Minibinder design against a Bacteroidota HTH LytTR-type domain-containing protein

Target sequence: MKPKEQSVLLKIKSAEILFSVYPKDILYIEADGNFCKIKLVDGEIIKVAQRLCHYNTLFPQTIFCRIHKSYLLNLNHVKHYDKIDKCAVLVSNEKIPVSKRKTKDFLSQFFNKN

Starting binder: MSEEERERREEERHWLKIMKRAAESFIKIYKEYVASGGKDEDAKEEVEEWRDFIKLLYGYFMRKFPDSKYKEEVERIFRRVMEVYEKFKALQ

In silico complex, binder last:
């Protein structure tokens, strides 16, 4: 794990508010129409006028994994994988779907990283 | 027993339970494949996927909990799965 990459403070603009966010504090980023919702570990949601692919290139894939066309997931907050329901289960107990095409790469990164 | 030891023991049991249920699912899908006379291509794919998943679970458990009192039980489950998988491969 590379502390410098996780400690870089991101400035995220949502409407009139500028949020300062560390990557380690992000649970996942979800596509929502023309916006993304950045879900934080403390439960806060930041809406941003950006496509999910923007964030896909911003973070290392060893930390943030694109597990679904609508979800970019922080692997450090994944508790386990429910293979029957095909979902990543987060430390928040939220279940995030993992698409079939993404499953092998997700599982490899999740189990090898821990 | 300390609070930390209790929490670790419960985590070990949690992962053991996941391993057991995965093994049960693997055996079930293997039996469905055999019952189809080897013609159910979806079941064939699922046998491979469950085996791969169980290998990941096994590696994770042994790495995370090297001193677990459940190691032999996890080893028995894994050995059972691999034995059944060899029978599956022999049908190919």
């Amino acid at each position: 794990m590379k502390p410098k990459e996780q400690s870089v403070l991101l400035k995220i603009k949502s409407a009139e508010i500028l949020f300062s966010v560390y990557p380690k504090d992000i649970l996942y980023i979800e596509a929502d129409g023309n916006f993304c919702k950045i879900k934080l570990v403390d439960g806060e949601i930041i809406k941003v006028a950006q496509r999910l692919c923007h964030y896909n290139t911003l973070f290392p894939q060893t930390i943030f994994c694109r597990i679904h066309k609508s979800y970019l997931l922080n692997l450090n907050h994944v508790k386990h994988y429910d293979k029957i329901d095909k979902c990543a289960v987060l430390v928040s107990n939220e279940k995030i779907p993992v698409s079939k095409r993404k499953t092998k790469d997700f599982l490899s990164q999740f189990f090898n990283k821990n | 027993m300390s609070e930390e030891e209790r929490e670790r023991r419960e985590e070990e049991r949690h992962w053991l339970k996941i391993m057991k249920r995965a093994a049960e699912s693997f055996i079930k899908i293997y039996k469905e494949y055999v019952a189809s006379g080897g013609k159910d291509e979806d079941a064939k794919e699922e046998v491979e996927e469950w085996r791969d998943f169980i290998k990941l679970l096994y590696g994770y458990f042994m790495r995370k909990f090297p001193d677990s009192k459940y190691k032999e039980e996890v080893e028995r489950i894994f050995r059972r799965v691999m034995e059944v998988y060899e029978k599956f491969k022999a049908l190919q």

All structures and binding outcomes here are computed predictions, and none has been measured in an assay.

Variant 1. As long as E49L is included, the binder is predicted to underperform the template, meaning the best design so far (here the starting binder). E49, on the binder's second helix, forms a salt bridge with K83 in a target loop. With leucine there, the complex cannot be modelled reliably. A plausible reason is that leucine offers no charge to a lysine-rich part of the target. The edit is dropped.

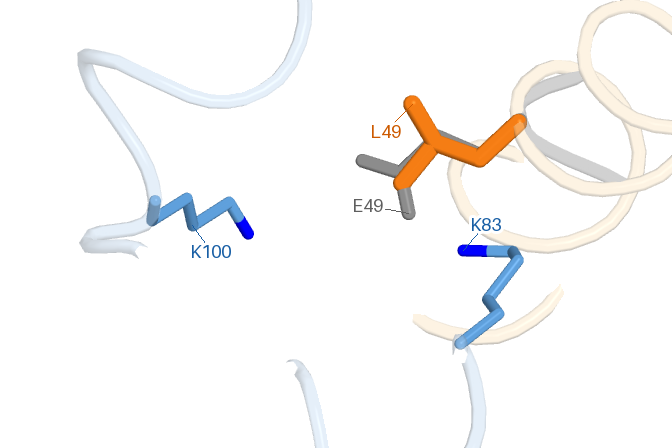
E49L, laid onto the earlier design's pose near target K83 and K100, with the old side chain in gray, the new one in orange and target residues in blue. In every panel, a dashed line is a polar contact in that particular model; the discussion ignores those that don't recur across predictions.

Variant 2. If the binder is edited by I18T, it is expected to bind the target less strongly. I18, on the first helix, rests against H80 in a target strand, and the threonine variant has no dependable placement. Threonine is smaller and more polar, so it probably covers the histidine ring less well. I18 stays.

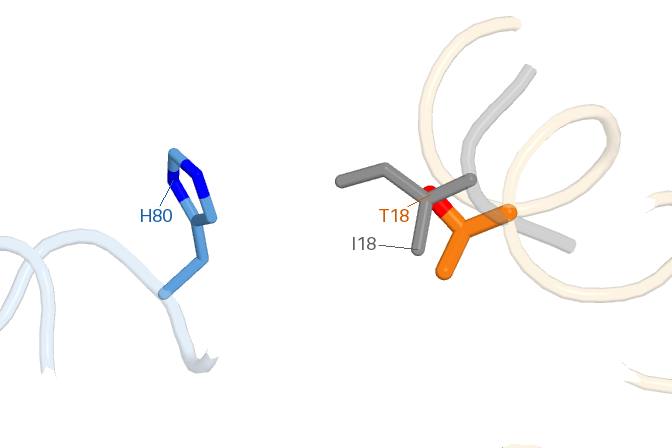
I18T beside target H80.

Variant 3. If H14F is made, the binder is predicted to bind much better. H14, a turn before I18 on the first helix, only grazes target H80, whereas phenylalanine lies against it. The larger, nonpolar ring likely turns a marginal contact into useful buried surface. This variant becomes the template.

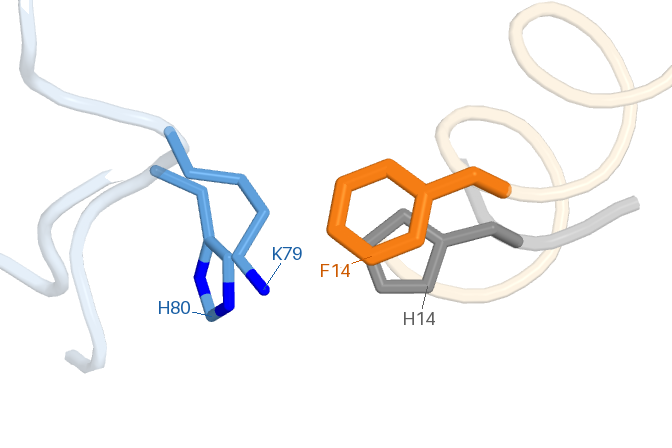
H14F with target K79 and H80.

Variant 4. Next to the template, the R63K variant binds worse in the prediction. R63, on the second helix, donates a hydrogen bond to the backbone of target F111, near the end of the target chain. Lysine keeps the positive charge but loses that bond and merely brushes target N112. Charge alone seems not to be enough, though this does not establish the lost bond as the cause. R63 is kept.

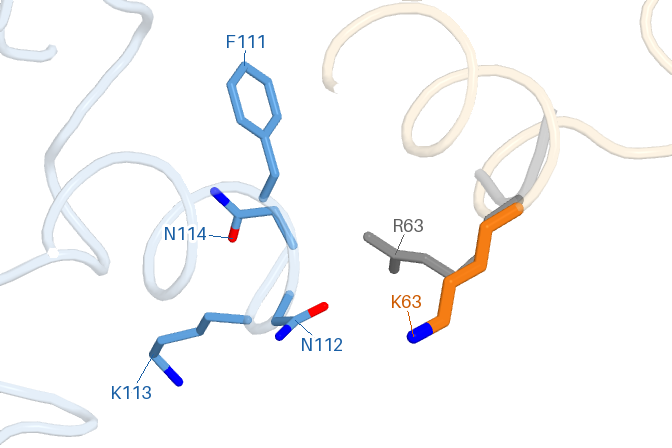
R63K with target F111, N112, K113 and N114.

Variant 5. With A22H included, the binder is predicted to outbind the template by a wide margin. A22, on the first helix, has no lasting contact with the target. Histidine reaches target K83, lying against it and hydrogen bonding to its backbone. Nearby, binder R21 gains a salt bridge with target D82 and contact with I84, and binder I18 is again seen against H80, while binder E49 gives up its bridge to K83. The histidine appears to seat the first helix along the target's strand and loop. The template now carries H14F/A22H.

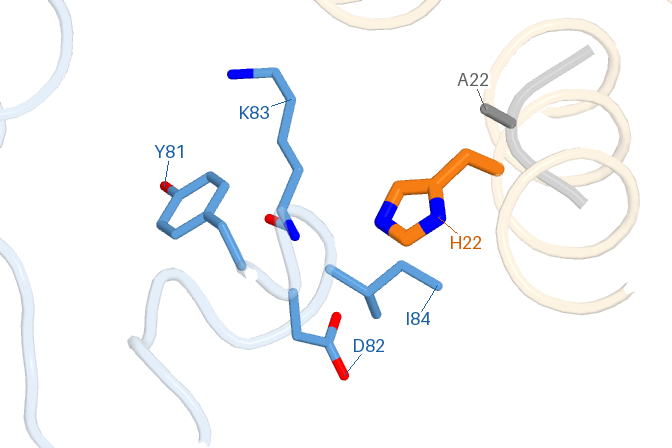
A22H with target Y81, D82, K83 and I84.

Variant 6. If the binder is edited by F14Y, it is expected to bind about as strongly as before. In the template, F14 lies against target K79 and H80. Tyrosine stays on H80 and adds a hydrogen bond to it, but no longer contacts K79. The shared aromatic ring is probably what matters, with the hydroxyl adding little overall. F14 remains.

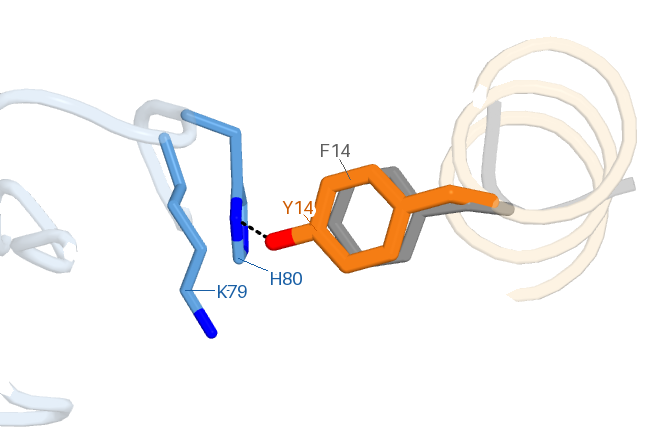
F14Y with target K79 and H80.

Variant 7. If F53V is made, the binder is predicted to bind far worse. F53, on the second helix, sits among target Y81, K83, L107 and F111, where strand, loop and helix meet. The valine variant yields no trustworthy model of the complex. Valine is hydrophobic but short, and presumably leaves empty much of the space that the ring fills. The edit is discarded.

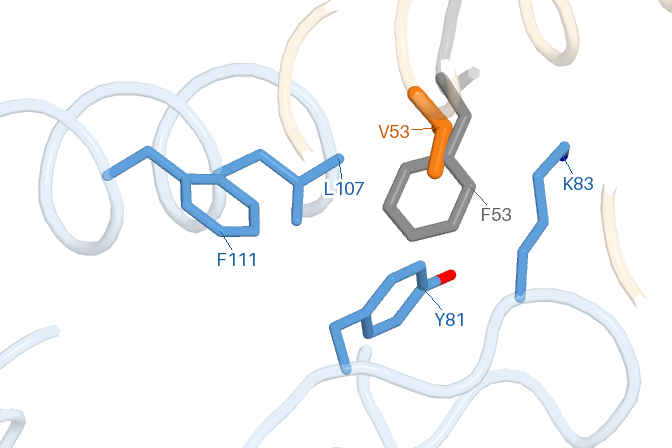
F53V with target Y81, K83, L107 and F111.

Variant 8. Next to the template, the I18L variant is predicted to bind about equally well. Leucine meets target H80 just as isoleucine does. Elsewhere, binder H22 gains contact with target D82 and I84, and binder R63 bonds to the backbone of N114. In exchange, binder F14 leaves target K79, and binder W15 and L57 leave F111. These shifts may cancel, and a nonpolar side chain of this size seems to serve with either branching. The template keeps I18.

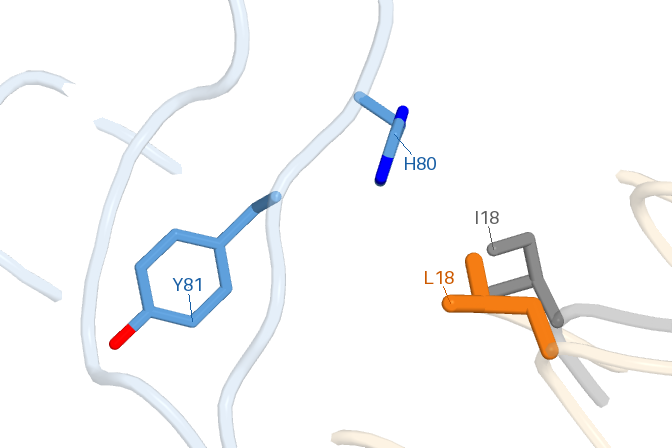
I18L with target H80 and Y81.

Variant 9. As long as W50F is included, the binder is expected to track the template closely. W50, on the second helix, covers K83 and I84 in the target loop. Phenylalanine covers the same residues, and binder E49 regains its salt bridge with K83. A single ring appears sufficient against isoleucine and the nonpolar stem of lysine. With no clear gain, W50 stays.

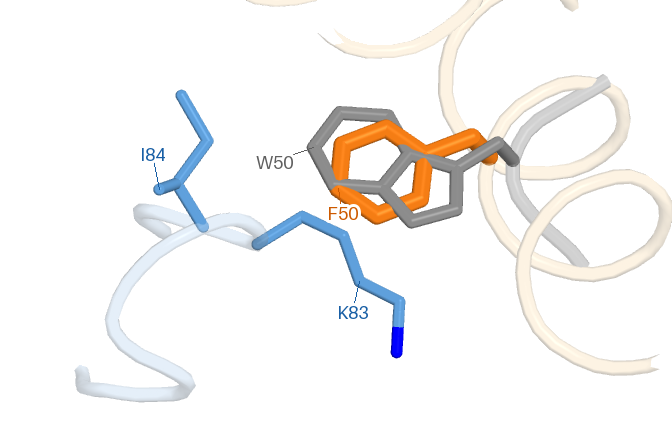
W50F with target K83 and I84.

Variant 10. If the binder is edited by L57M, its predicted binding is weaker. L57, on the second helix, touches target F111, and so does methionine. What disappears is a salt bridge that binder E49 makes with target K100 in the template. The more flexible methionine may seat the helix differently, but the local contacts do not explain the decline. L57 is retained.

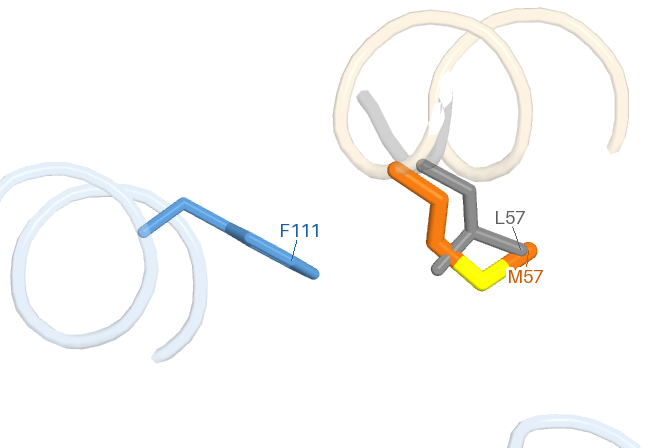
L57M beside target F111.

Variant 11. If L56W is made, the binder is expected to bind much worse. L56, on the second helix, fits against L107 and F111 on a target helix. Tryptophan keeps F111 but loses L107, and the bridge from binder E49 to target K100 goes too. The bulky indole probably cannot settle where leucine does, so a larger hydrophobic side chain ends up with a poorer fit. The edit is not carried forward.

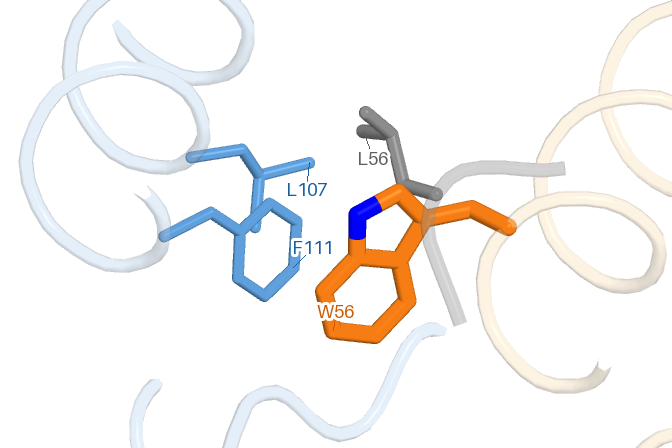
L56W with target L107 and F111.

Variant 12. Next to the template, the Y60N variant is predicted to bind worse. Y60, a turn beyond L56, spans target F111 and N114. Asparagine reaches only F111, and binder E49 again loses target K100. A short polar amide is likely a poor substitute for a broad ring against this phenylalanine. Y60 stays.

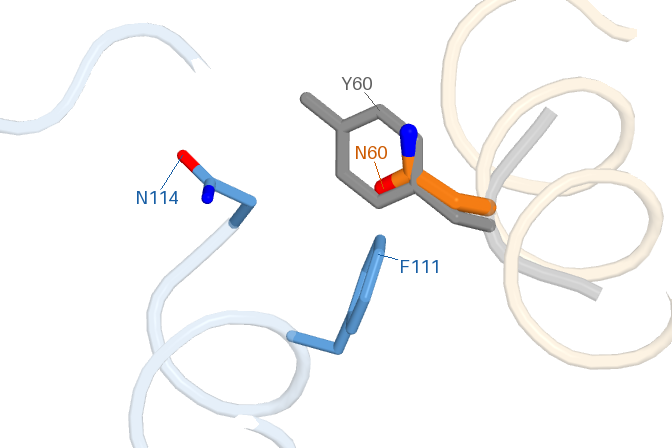
Y60N with target F111 and N114.

Variant 13. With H22Y included, the binder is predicted to fall far short of the template. H22 lies against target K83 and bonds to its backbone. Tyrosine does neither and bonds to the backbone of Y81 instead. Binder F14 loses target K79, and binder E49 switches from target K100 to K83. The longer side chain seems to put its hydrogen-bonding group in a less useful place and to disturb both helices. H22 is kept.

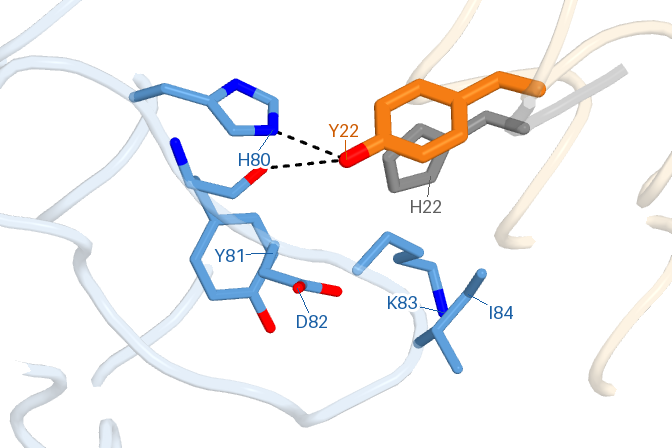
H22Y with target H80, Y81, D82, K83 and I84.

Variant 14. If the binder is edited by R21S, it is expected to bind much less strongly. R21, on the first helix, pairs with target D82 and leans against I84. With serine, no convincing bound arrangement emerges. Arginine supplies both a positive tip for the aspartate and a long stem for the isoleucine, and losing these together probably accounts for the result. The edit is dropped.

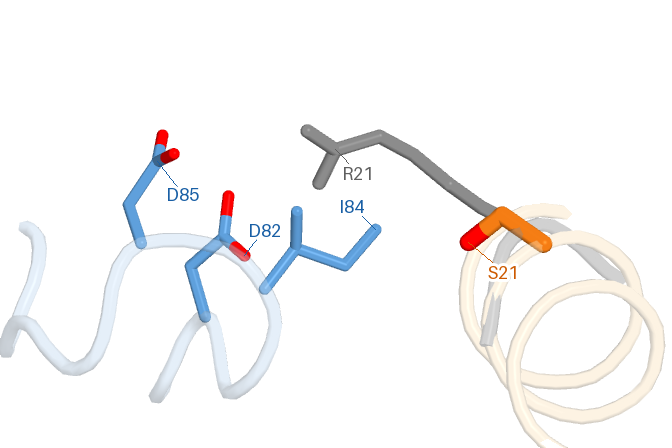
R21S with target D82, I84 and D85.

Variant 15. If F53Y is made, the binder is predicted to bind about as well as the template. Tyrosine preserves the contacts of F53 with target Y81, K83, L107 and F111 and adds a hydrogen bond to the Y81 backbone. Binder E49 also picks up target K83. The new bond may only repay the cost of taking a hydroxyl out of water. Together with F53V, this points to the ring as the essential feature. F53 remains.

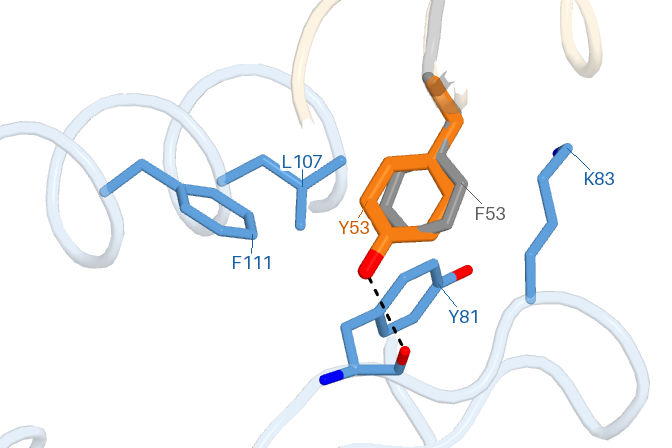
F53Y with target Y81, K83, L107 and F111.

Variant 16. Next to the template, the I18A variant binds far worse in the prediction. Isoleucine reaches target H80, whereas alanine makes no consistent contact with the target. This agrees with the threonine and leucine variants in suggesting that position 18 needs enough nonpolar bulk to cover the histidine. I18 stays.

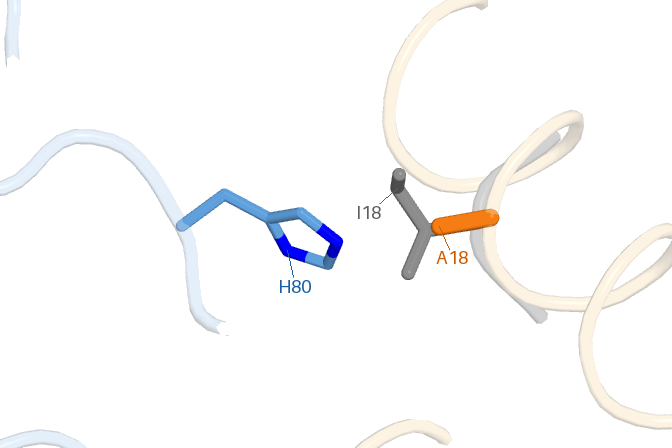
I18A beside target H80.

Variant 17. As long as R63F is included, the binder is expected to stay roughly level with the template. The arginine's hydrogen bond to the backbone of target F111 is gone, phenylalanine finds no regular partner on the target, and binder F53 loses touch with F111. The hydrogen bond therefore looks dispensable, and the contacts do not explain why phenylalanine is tolerated when lysine, on an earlier template, is not. R63 is retained.

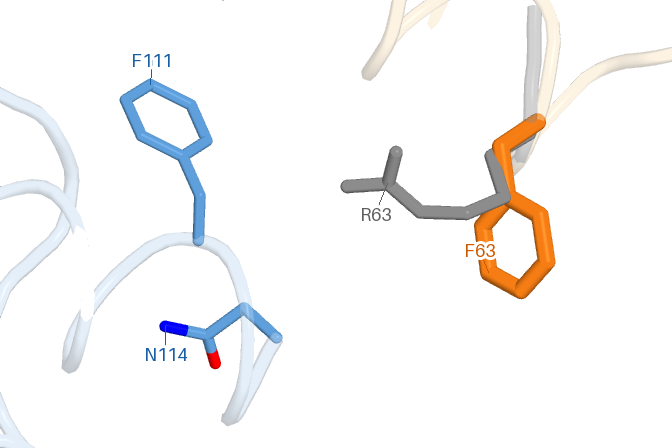
R63F with target F111 and N114.

Variant 18. If the binder is edited by R21E, it is predicted to bind much less strongly. Glutamate keeps neither the arginine's salt bridge with target D82 nor its contact with I84, and its negative charge is probably repelled by target D82 and D85. Binder Y60 also loses target N114. New salt bridges from binder E46 to target K86 and from binder E49 to K83 evidently do not compensate. R21 stays.

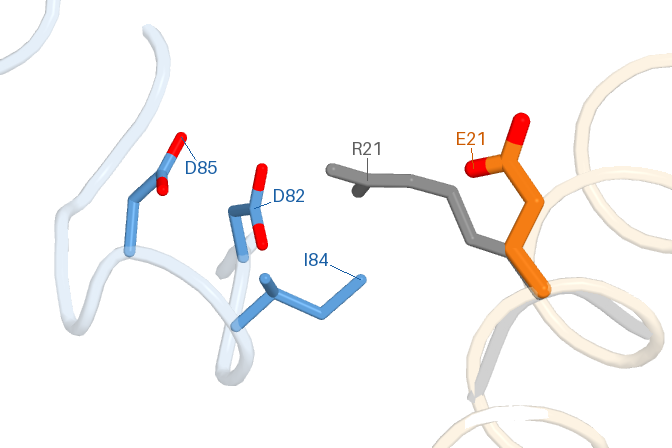
R21E with target D82, I84 and D85.

The best design overall is the starting binder with H14F/A22H. It is predicted to bind far better than the start, and its interface is modelled with confidence.

Final binder: MSEEERERREEERFWLKIMKRHAESFIKIYKEYVASGGKDEDAKEEVEEWRDFIKLLYGYFMRKFPDSKYKEEVERIFRRVMEVYEKFKALQ

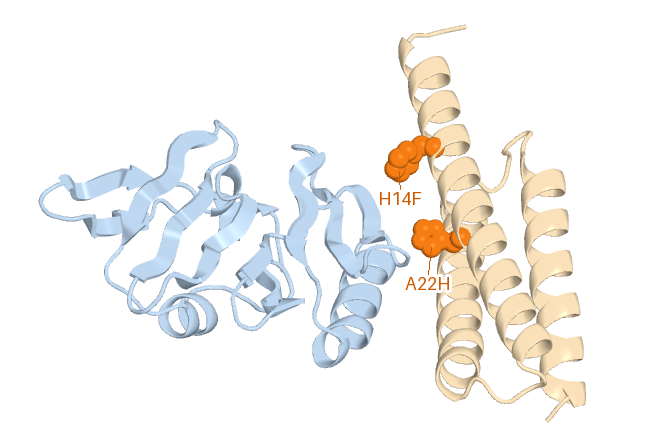
The whole final complex, with the target in pale blue, the binder in pale orange and the side chains that differ from the start as orange spheres.

The predictions favor a binder whose first helix follows the target's strand and loop from K79 to I84. Target H80 is best covered by an aromatic ring at binder position 14, phenylalanine or tyrosine, and by isoleucine or leucine at 18. Binder W15 also lies there and extends to target F110 and F111, though it is untested. Arginine at 21 suits target D82 and I84, and histidine at 22 suits K83 and its backbone.

On the second helix, the predictions favor phenylalanine or tyrosine at 53, between the target's strand and helix, and tryptophan or phenylalanine at 50, over target K83 and I84. Leucines at 56 and 57 and tyrosine at 60 suit the nonpolar surface around target F111. Glutamate at 49 is preferred to leucine near target K83 and K100, where the untested binder E45 also pairs with K100. Position 63 is less well defined and accepts arginine or phenylalanine.

The predictions disfavor small side chains at 18, 21, 53 and 60, negative charge at 21, oversized rings at 22 and 56, methionine at 57 and lysine at 63. Adding a hydrogen-bonding hydroxyl to a ring already in place, at 14 or 53, brings no clear benefit. The large predicted gains come from positions that scarcely reach the target and receive a side chain of the right size and chemistry to meet it.